Mutating a nanobody against the transcriptional regulator Xre

The target, the HTH-type transcriptional regulator Xre from Eubacteriales (possibly a single domain of it): MFGRRLRLLRELRRLTQEELSERLGVERTRYNKWENGVSEPSLMMLCKIADYFHVSTDYLLGRTNVLNSPGSKN

The starting nanobody: QVQLQESGGGLVQAGGSLRLSCAASGNISGLSFMGWYRQAPGKEREFVAAIDIDGTTAYADSVKGRFTISRDNAKNTVYLQMNSLKPEDTAVYYCASIRSSYWGQGTQVTVSS

In silico complex, binder last:
């Protein structure tokens, strides 16, 4: 769930895994494991990913299909 | 070379429904990540919906609960079911191969009040 949504967001920005992992400050191999569902990021990294893409953590976690969250501050 | 052809646009009254289709042809071997964008007169093109080859979807907030993107991989066709249409949905709708930057010519959707 999370990994597939992470891939979708990366592809919307037309980024490679290497480019996005560099922008997030993680090794590409660690990032690849997230996309493939082998591991999950920390809660802090989850928030960093959400902030980078301007999407809610609810989208990343599969609780909504909407990219923009009007209530993100709550 | 890839060609994307939208169809299904038209004039519809507010509250109505339309189903857009996007058929892909040509050298389609690299097509996986597809989406719909729209552009109203005098406005910038905006994201509407996207679908990946594995069926993962995403939607703009403005169309949540009203639009549904789907795909038929055997036919290389992507659909946008548009329900509860509003006058602000009036735009030219473009199908795109997002990763490859191929775009269709667009289909006009006009929603009258």
């Amino acid at each position: 769930m999370f990994g597939r949504r992470l891939r979708l967001l990366r592809e919307l920005r037309r980024l490679t895994q290497e480019e996005l992992s560099e922008r997030l400050g993680v090794e590409r191999t660690r990032y690849n494991k997230w996309e493939n569902g082998v591991s999950e990021p920390s809660l802090m990294m989850l928030c960093k990913i959400a902030d980078y893409f301007h999407v809610s953590t609810d989208y990343l976690l599969g609780r909504t299909n909407v990219l923009n969250s009007p209530g993100s501050k709550n | 070379q890839v060609q994307l052809q939208e169809s299904g646009g038209g004039l519809v009254q507010a509250g109505g429904s339309l189903r857009l289709s996007c058929a892909a042809s040509g050298n389609i071997s690299g097509l996986s990540f597809m989406g719909w964008y729209r552009q109203a007169p005098g406005k910038e093109r905006e994201f509407v919906a996207a679908i990946d080859i594995d069926g993962t979807t995403a939607y703009a907030d403005s169309v949540k609960g009203r639009f549904t993107i789907s795909r038929d991989n055997a036919k290389n066709t992507v659909y946008l079911q548009m329900n509860s249409l509003k006058p602000e949905d009036t735009a030219v709708y473009y199908c795109a191969s997002i990763r490859s930057s191929y775009w269709g010519q667009g289909t006009q959707v006009t929603v009258s009040s």

The site on the target combined helical residues (Arg4, Arg5, Arg7, Leu8, Glu11, Leu12 and Tyr59) with loop residues (Arg14 and Asn65 through Ser69). Numbering is sequential along each chain, not by an antibody scheme. Every structure and binding effect here came from computer prediction, not measurement. Each candidate was made from, and compared with, the best design so far, called the baseline.

Candidate 1. Thr56→Tyr replaced a CDR2 residue that rested against the target's Arg4, Arg5 and Leu8. The modelled interaction got weaker. No reliable binding arrangement emerged, perhaps because an aromatic ring was too large for this spot.

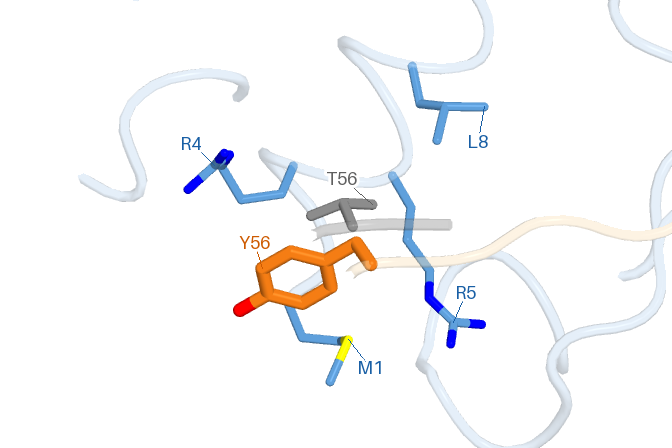
Thr56→Tyr beside target Arg4, Arg5 and Leu8, with the old side chain gray, the new one orange and target residues blue. In every panel, a dashed line is a polar contact in that particular model; only those that persist from model to model count as bonds in the text.

Candidate 2. Tyr59→Trp altered the nanobody's own Tyr59, in CDR2, which formed backbone-to-backbone hydrogen bonds with target Asn65 and Leu67 and leaned on Asn65. The candidate scored below the baseline. Its placement was uncertain; the bulkier indole may have hindered the close approach that backbone pairing needs.

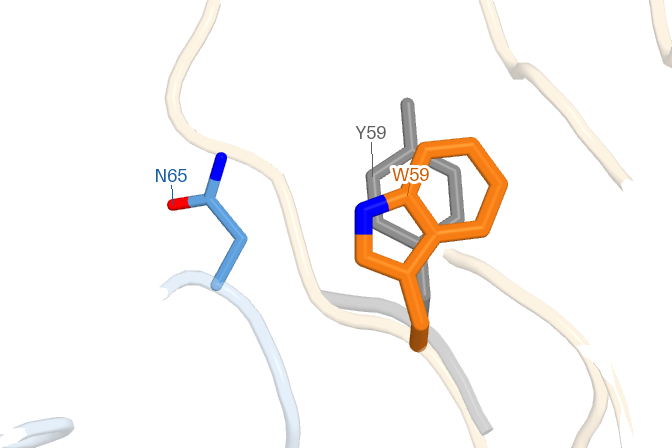
Tyr59→Trp next to target Asn65.

Candidate 3. Tyr59→Val put a small, branched side chain at the same position, opposite target Asn65 and Leu67. The modelled interaction got stronger, and this became the baseline. Val59 kept both backbone bonds and touched Asn65 and Val66, while the nanobody's Thr57 gained a hydrogen bond to Asn65. Valine favors extended backbones, which may have suited this pairing.

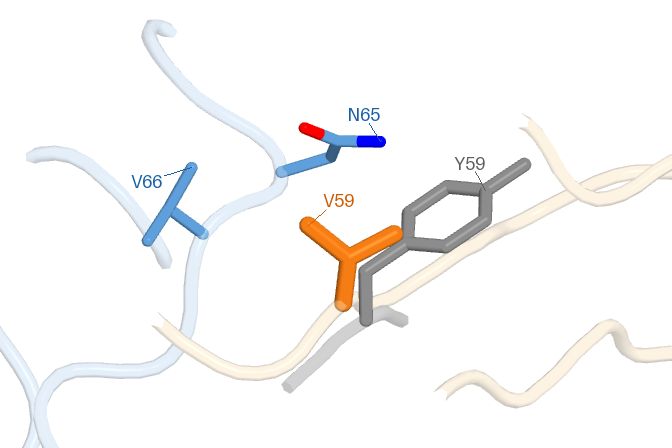
Tyr59→Val with target Asn65 and Val66.

Candidate 4. Ile53→Leu changed a CDR2 residue with no lasting target contact. The candidate scored level with the baseline and was not kept. Leucine also stayed clear of the target. Elsewhere, the nanobody's Asp54 gained a salt bridge to Arg7 and its Ile98 lost contact with Leu12, shifts that may have offset each other.

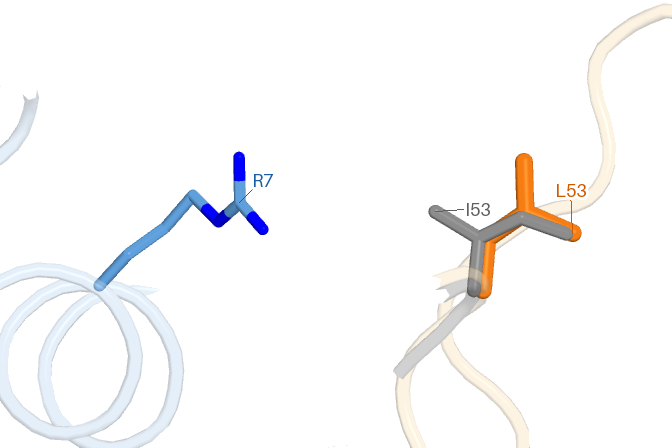
Ile53→Leu shown with target Arg7.

Candidate 5. Thr57→Ile removed a CDR2 hydroxyl from a residue that hydrogen-bonded to target Asn65 and, through its backbone, to target Tyr59. It scored above the baseline and took its place. Ile57 kept the backbone bond and packed against Asn65, so a nonpolar contact apparently served well here. The contacts explain the gain only partly, since the nanobody's Asp52 lost its salt bridge to Arg7 and Val59 lost its packing against Asn65 and Val66.

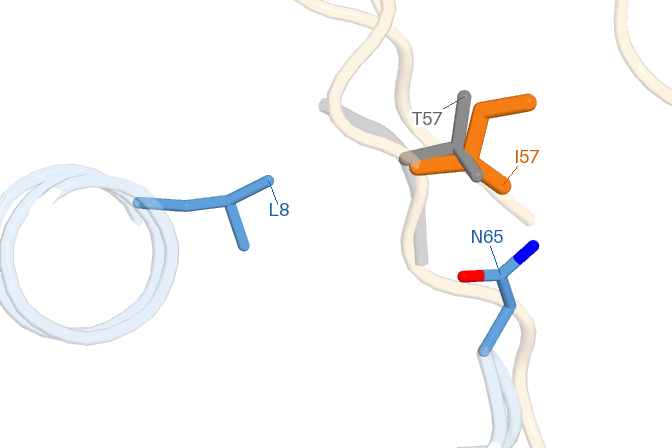
Thr57→Ile near target Leu8 and Asn65.

Candidate 6. Arg99→Met neutralized a CDR3 residue that lay against target Glu11 and formed a salt bridge with it, while sitting near the like-charged Arg7. The modelled interaction became much weaker. No dependable complex was predicted, suggesting that arginine's polar tip mattered more than any repulsion from Arg7.

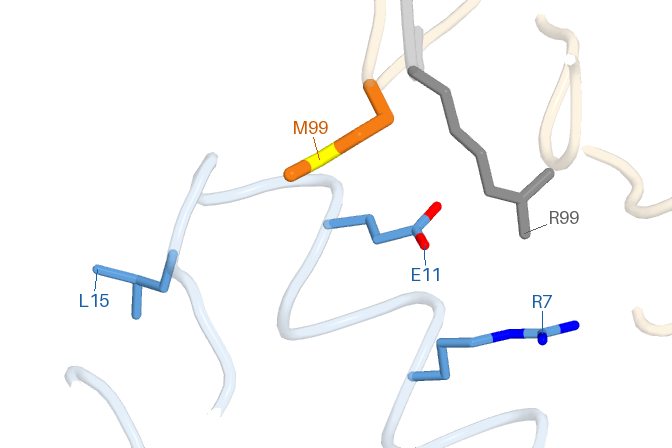
Arg99→Met among target Arg7, Glu11 and Leu15.

Candidate 7. Thr56→Ser took a methyl group from the residue then touching target Arg5 and Leu8. This scored below the baseline. Serine only grazed Arg4 and Leu8. Together with the tyrosine result, that pointed to a space best filled by a compact, branched side chain.

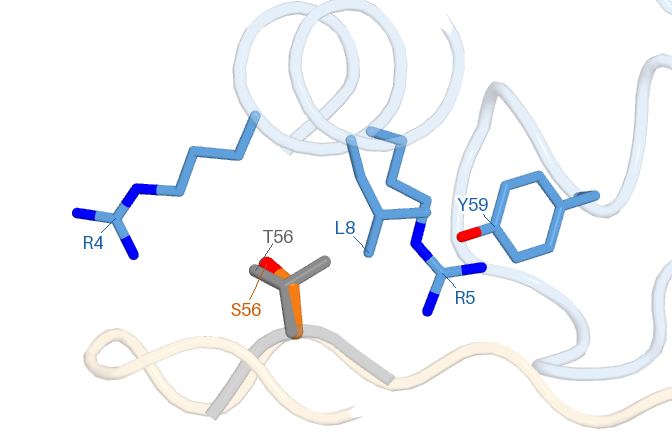
Thr56→Ser with target Arg4, Arg5, Leu8 and Tyr59.

Candidate 8. Phe33→Leu, Ala50→Asn and Arg99→Tyr came together. Phe33, in CDR1, had covered target Leu8, Glu11 and Leu12; Ala50, in CDR2, had no consistent contact; Arg99 had paired with Glu11. The candidate fell far below the baseline, and no trustworthy pose was found. Losing Arg99 was a plausible cause, but the three effects could not be separated.

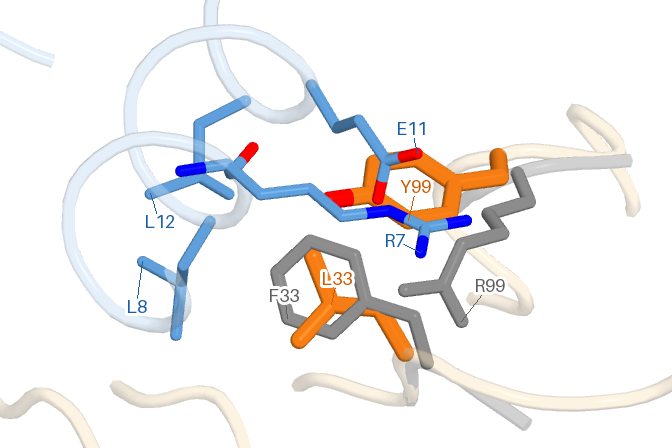
Arg99→Tyr and Phe33→Leu, overlaid on the earlier design's pose, with target Arg7, Leu8, Glu11 and Leu12.

Candidate 9. Ala58→Leu enlarged a CDR2 residue nestled among the target's Leu8, Tyr59 and Leu67. The modelled interaction weakened sharply. The nanobody could not be placed with confidence. Although leucine matched the hydrophobic surroundings, there was probably little room beyond alanine's methyl group.

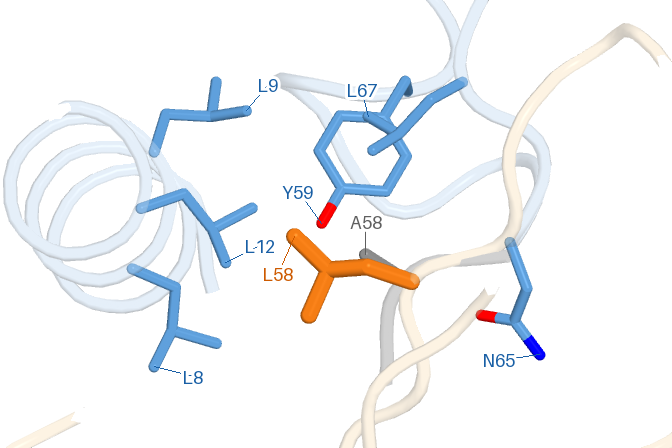
Ala58→Leu amid target Leu8, Leu12, Tyr59 and Leu67.

Candidate 10. Ala50→Leu, Thr56→Ser and Ser101→Arg were combined. Ala50 had no regular partner, Thr56 touched target Arg5 and Leu8, and Ser101, in CDR3, hydrogen-bonded to target Arg14. The result scored far below the baseline, with no settled binding geometry. Ser56 had already been unfavorable alone; crowding at position 50 or repulsion between Arg101 and Arg14 may have added to the loss.

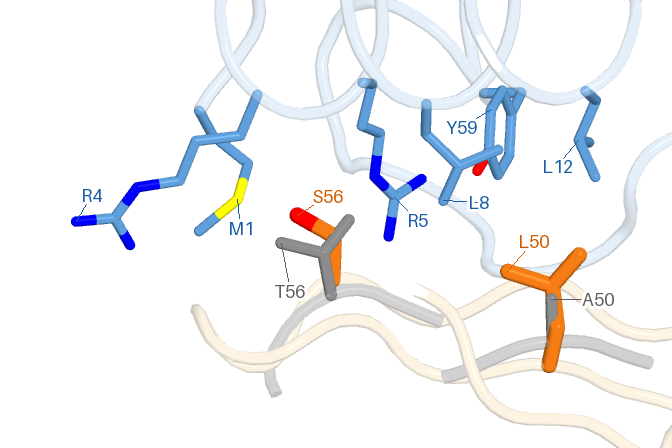
Thr56→Ser and Ala50→Leu with target Arg4, Arg5, Leu8 and Leu12.

Candidate 11. Arg99→Asp reversed the charge of the residue salt-bridged to target Glu11. The modelled interaction got weaker. Asp99 still touched Glu11, now acid against acid, and the nanobody's Phe33 lost Leu12, although its Asp52 gained a salt bridge to Arg4. The lost pairing with Glu11 likely hurt, but the contacts do not explain why aspartate cost less than methionine.

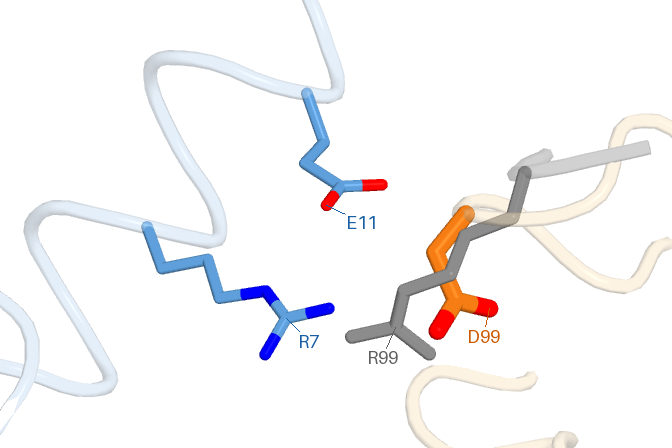
Arg99→Asp near target Arg7 and Glu11.

Candidate 12. Ile98→Val shortened a CDR3 side chain that rested on target Leu12. The candidate came in below the baseline. Valine made only glancing contact with Glu11, Leu12 and Arg14, so isoleucine's extra carbon seemed necessary to reach the leucine properly.

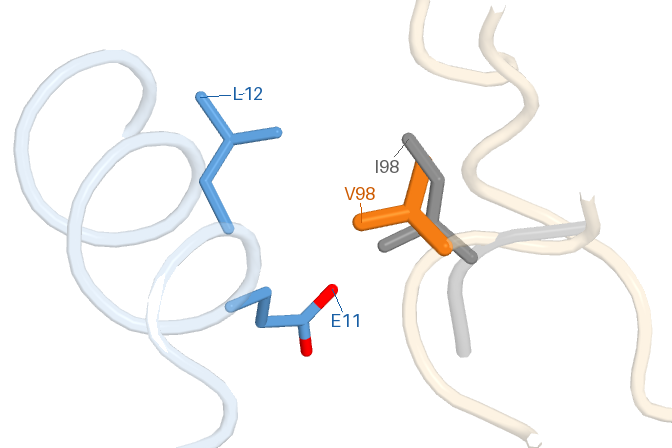
Ile98→Val facing target Glu11 and Leu12.

Candidate 13. Asp54→Glu lengthened a CDR2 acid that lay against target Arg4 and formed a salt bridge with it. The modelled interaction was essentially unchanged, and Asp54 stayed. Glutamate preserved both contacts, suggesting that the flexible arginine could accommodate either length.

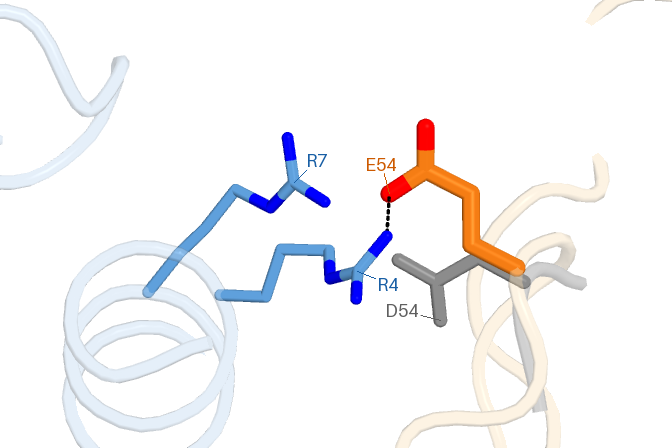
Asp54→Glu with target Arg4 and Arg7.

Candidate 14. Ser101→Val removed the hydroxyl from the residue hydrogen-bonded to target Arg14. It scored far below the baseline. Valine made no lasting contact, and the nanobody's Phe33 lost its hold on Glu11 and Leu12. The small polar residue may have steadied this whole side of the interface.

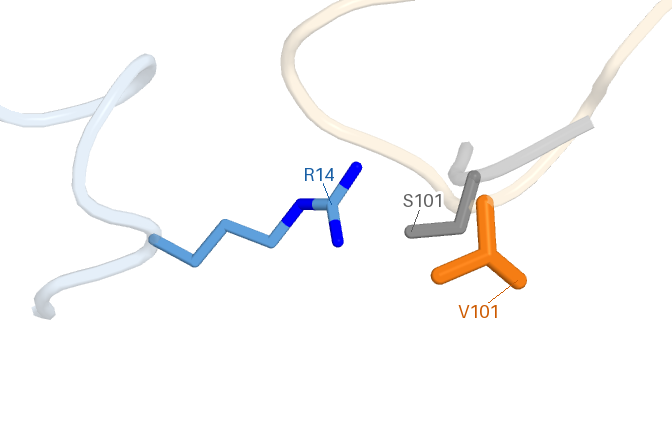
Ser101→Val opposite target Arg14.

Candidate 15. Phe33→Val shrank the CDR1 residue covering target Leu8, Glu11 and Leu12. The modelled interaction strengthened, making this the new baseline. Val33 retained Leu8 and Glu11. The nanobody's Asp52 regained its salt bridge to Arg7 and no longer sat close to Glu11, and Val59 touched Val66 again. In exchange, Ala58 lost Leu8, and Arg99 lost its packing on Glu11 and approached the like-charged Arg10. Removing the ring may have let the nanobody settle more comfortably against the helix.

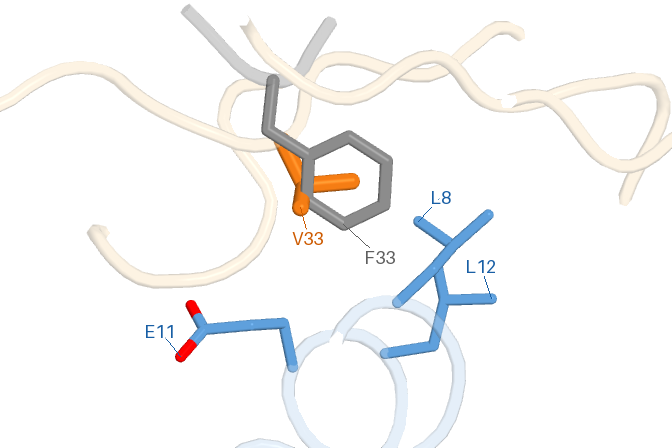
Phe33→Val against target Leu8, Glu11 and Leu12.

Candidate 16. Asp54→Val took the charge from the residue paired with target Arg4. The candidate scored below the baseline. Valine still touched Arg4 but could not form a salt bridge. Since glutamate had been tolerated, the negative charge was probably what counted.

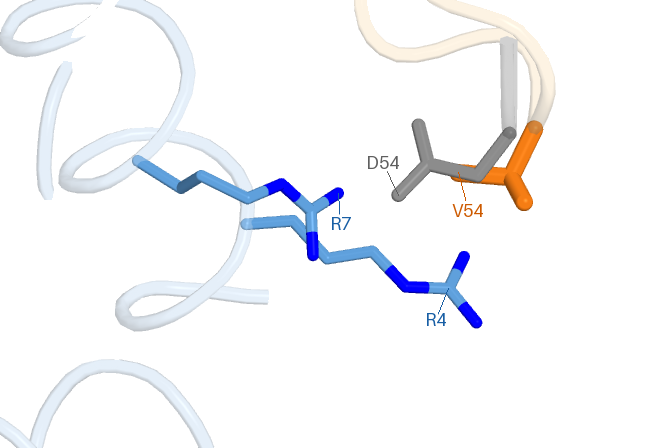
Asp54→Val beside target Arg4 and Arg7.

Candidate 17. Ser32→Ala changed a CDR1 residue that only brushed target Arg7 and Glu11. The modelled interaction held about steady, so the baseline stood. Alanine just skimmed Arg7, and the serine hydroxyl appeared to have contributed little.

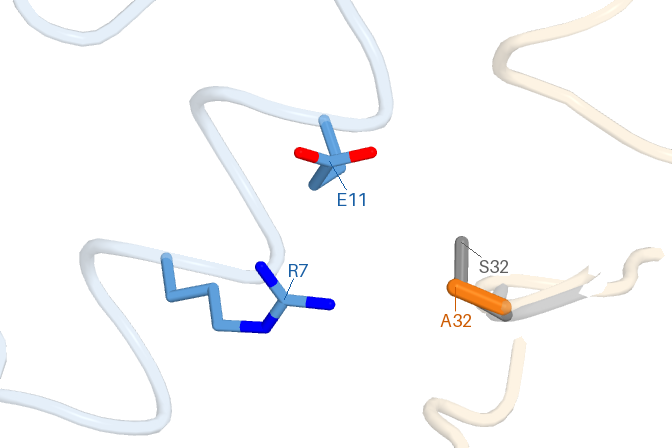
Ser32→Ala near target Arg7 and Glu11.

Candidate 18. Ala58→Tyr introduced a ring where alanine sat against the target's Tyr59 and Leu67. The modelled interaction got much weaker. As with leucine, no convincing complex formed, reinforcing the inference that this space was tight.

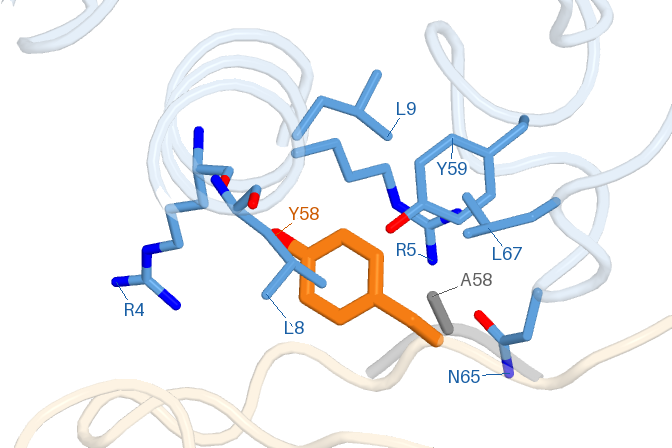
Ala58→Tyr, overlaid on the earlier design's pose, with target Leu8, Tyr59, Asn65 and Leu67.

Candidate 19. Ser32→Asp, Thr56→Val and Val59→Tyr were made together. Ser32 had lightly touched target Arg7 and Glu11, Thr56 had rested on Arg4, Arg5 and Leu8, and Val59 had touched Val66 and paired its backbone with Asn65 and Leu67. The candidate scored above the baseline and was kept. Asp32 formed a salt bridge with Arg7, Val56 retained threonine's contacts with a similar shape, and the restored tyrosine kept the backbone bonds while touching both Asn65 and Val66. The nanobody's Ala50 also reached Leu12, and its framework Asp61 hydrogen-bonded to the backbone of Asn68. The new charge pair was a plausible contributor, but no single mutation could be credited.

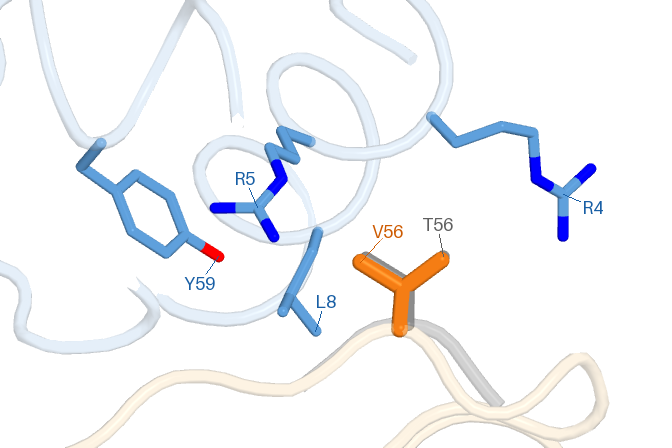
Thr56→Val with target Arg4, Arg5, Leu8 and Tyr59.

Candidate 19 was the best design overall, scoring far above the starting nanobody with a confidently predicted interface. It carried Ser32→Asp, Phe33→Val, Thr56→Val and Thr57→Ile, while position 59 had returned to its original tyrosine.

The final sequence: QVQLQESGGGLVQAGGSLRLSCAASGNISGLDVMGWYRQAPGKEREFVAAIDIDGVIAYADSVKGRFTISRDNAKNTVYLQMNSLKPEDTAVYYCASIRSSYWGQGTQVTVSS

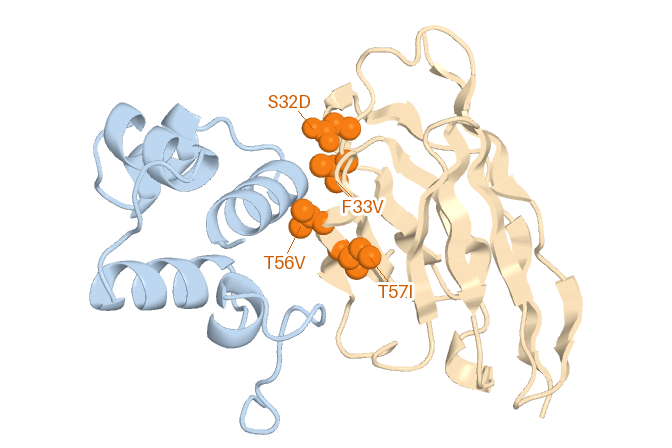
The whole final complex, with the target pale blue, the nanobody pale orange and side chains that differ from the start as orange spheres.

Against this target, the predictions favored compact nonpolar residues over the patch formed by its Leu8, Leu12, Tyr59 and Leu67. That meant valine at nanobody position 33, threonine or valine at 56, alanine at 58 and isoleucine at 98, with framework Phe47 covering Leu12 and Leu67. Along the target's Asn65–Leu67 loop, they favored isoleucine at 57 and backbone pairing through position 59, where valine and tyrosine both served.

Around that patch, the predictions favored polar partners: an acid at 54 for target Arg4, arginine at 99 for Glu11 and serine at 101 for Arg14. Aspartate at 32 for Arg7 also fitted, though it was tested only in combination. They disfavored enlarging position 58, placing tyrosine at 56 or tryptophan at 59, trimming 56 or 98, and giving up the polar contacts at 54, 99 or 101.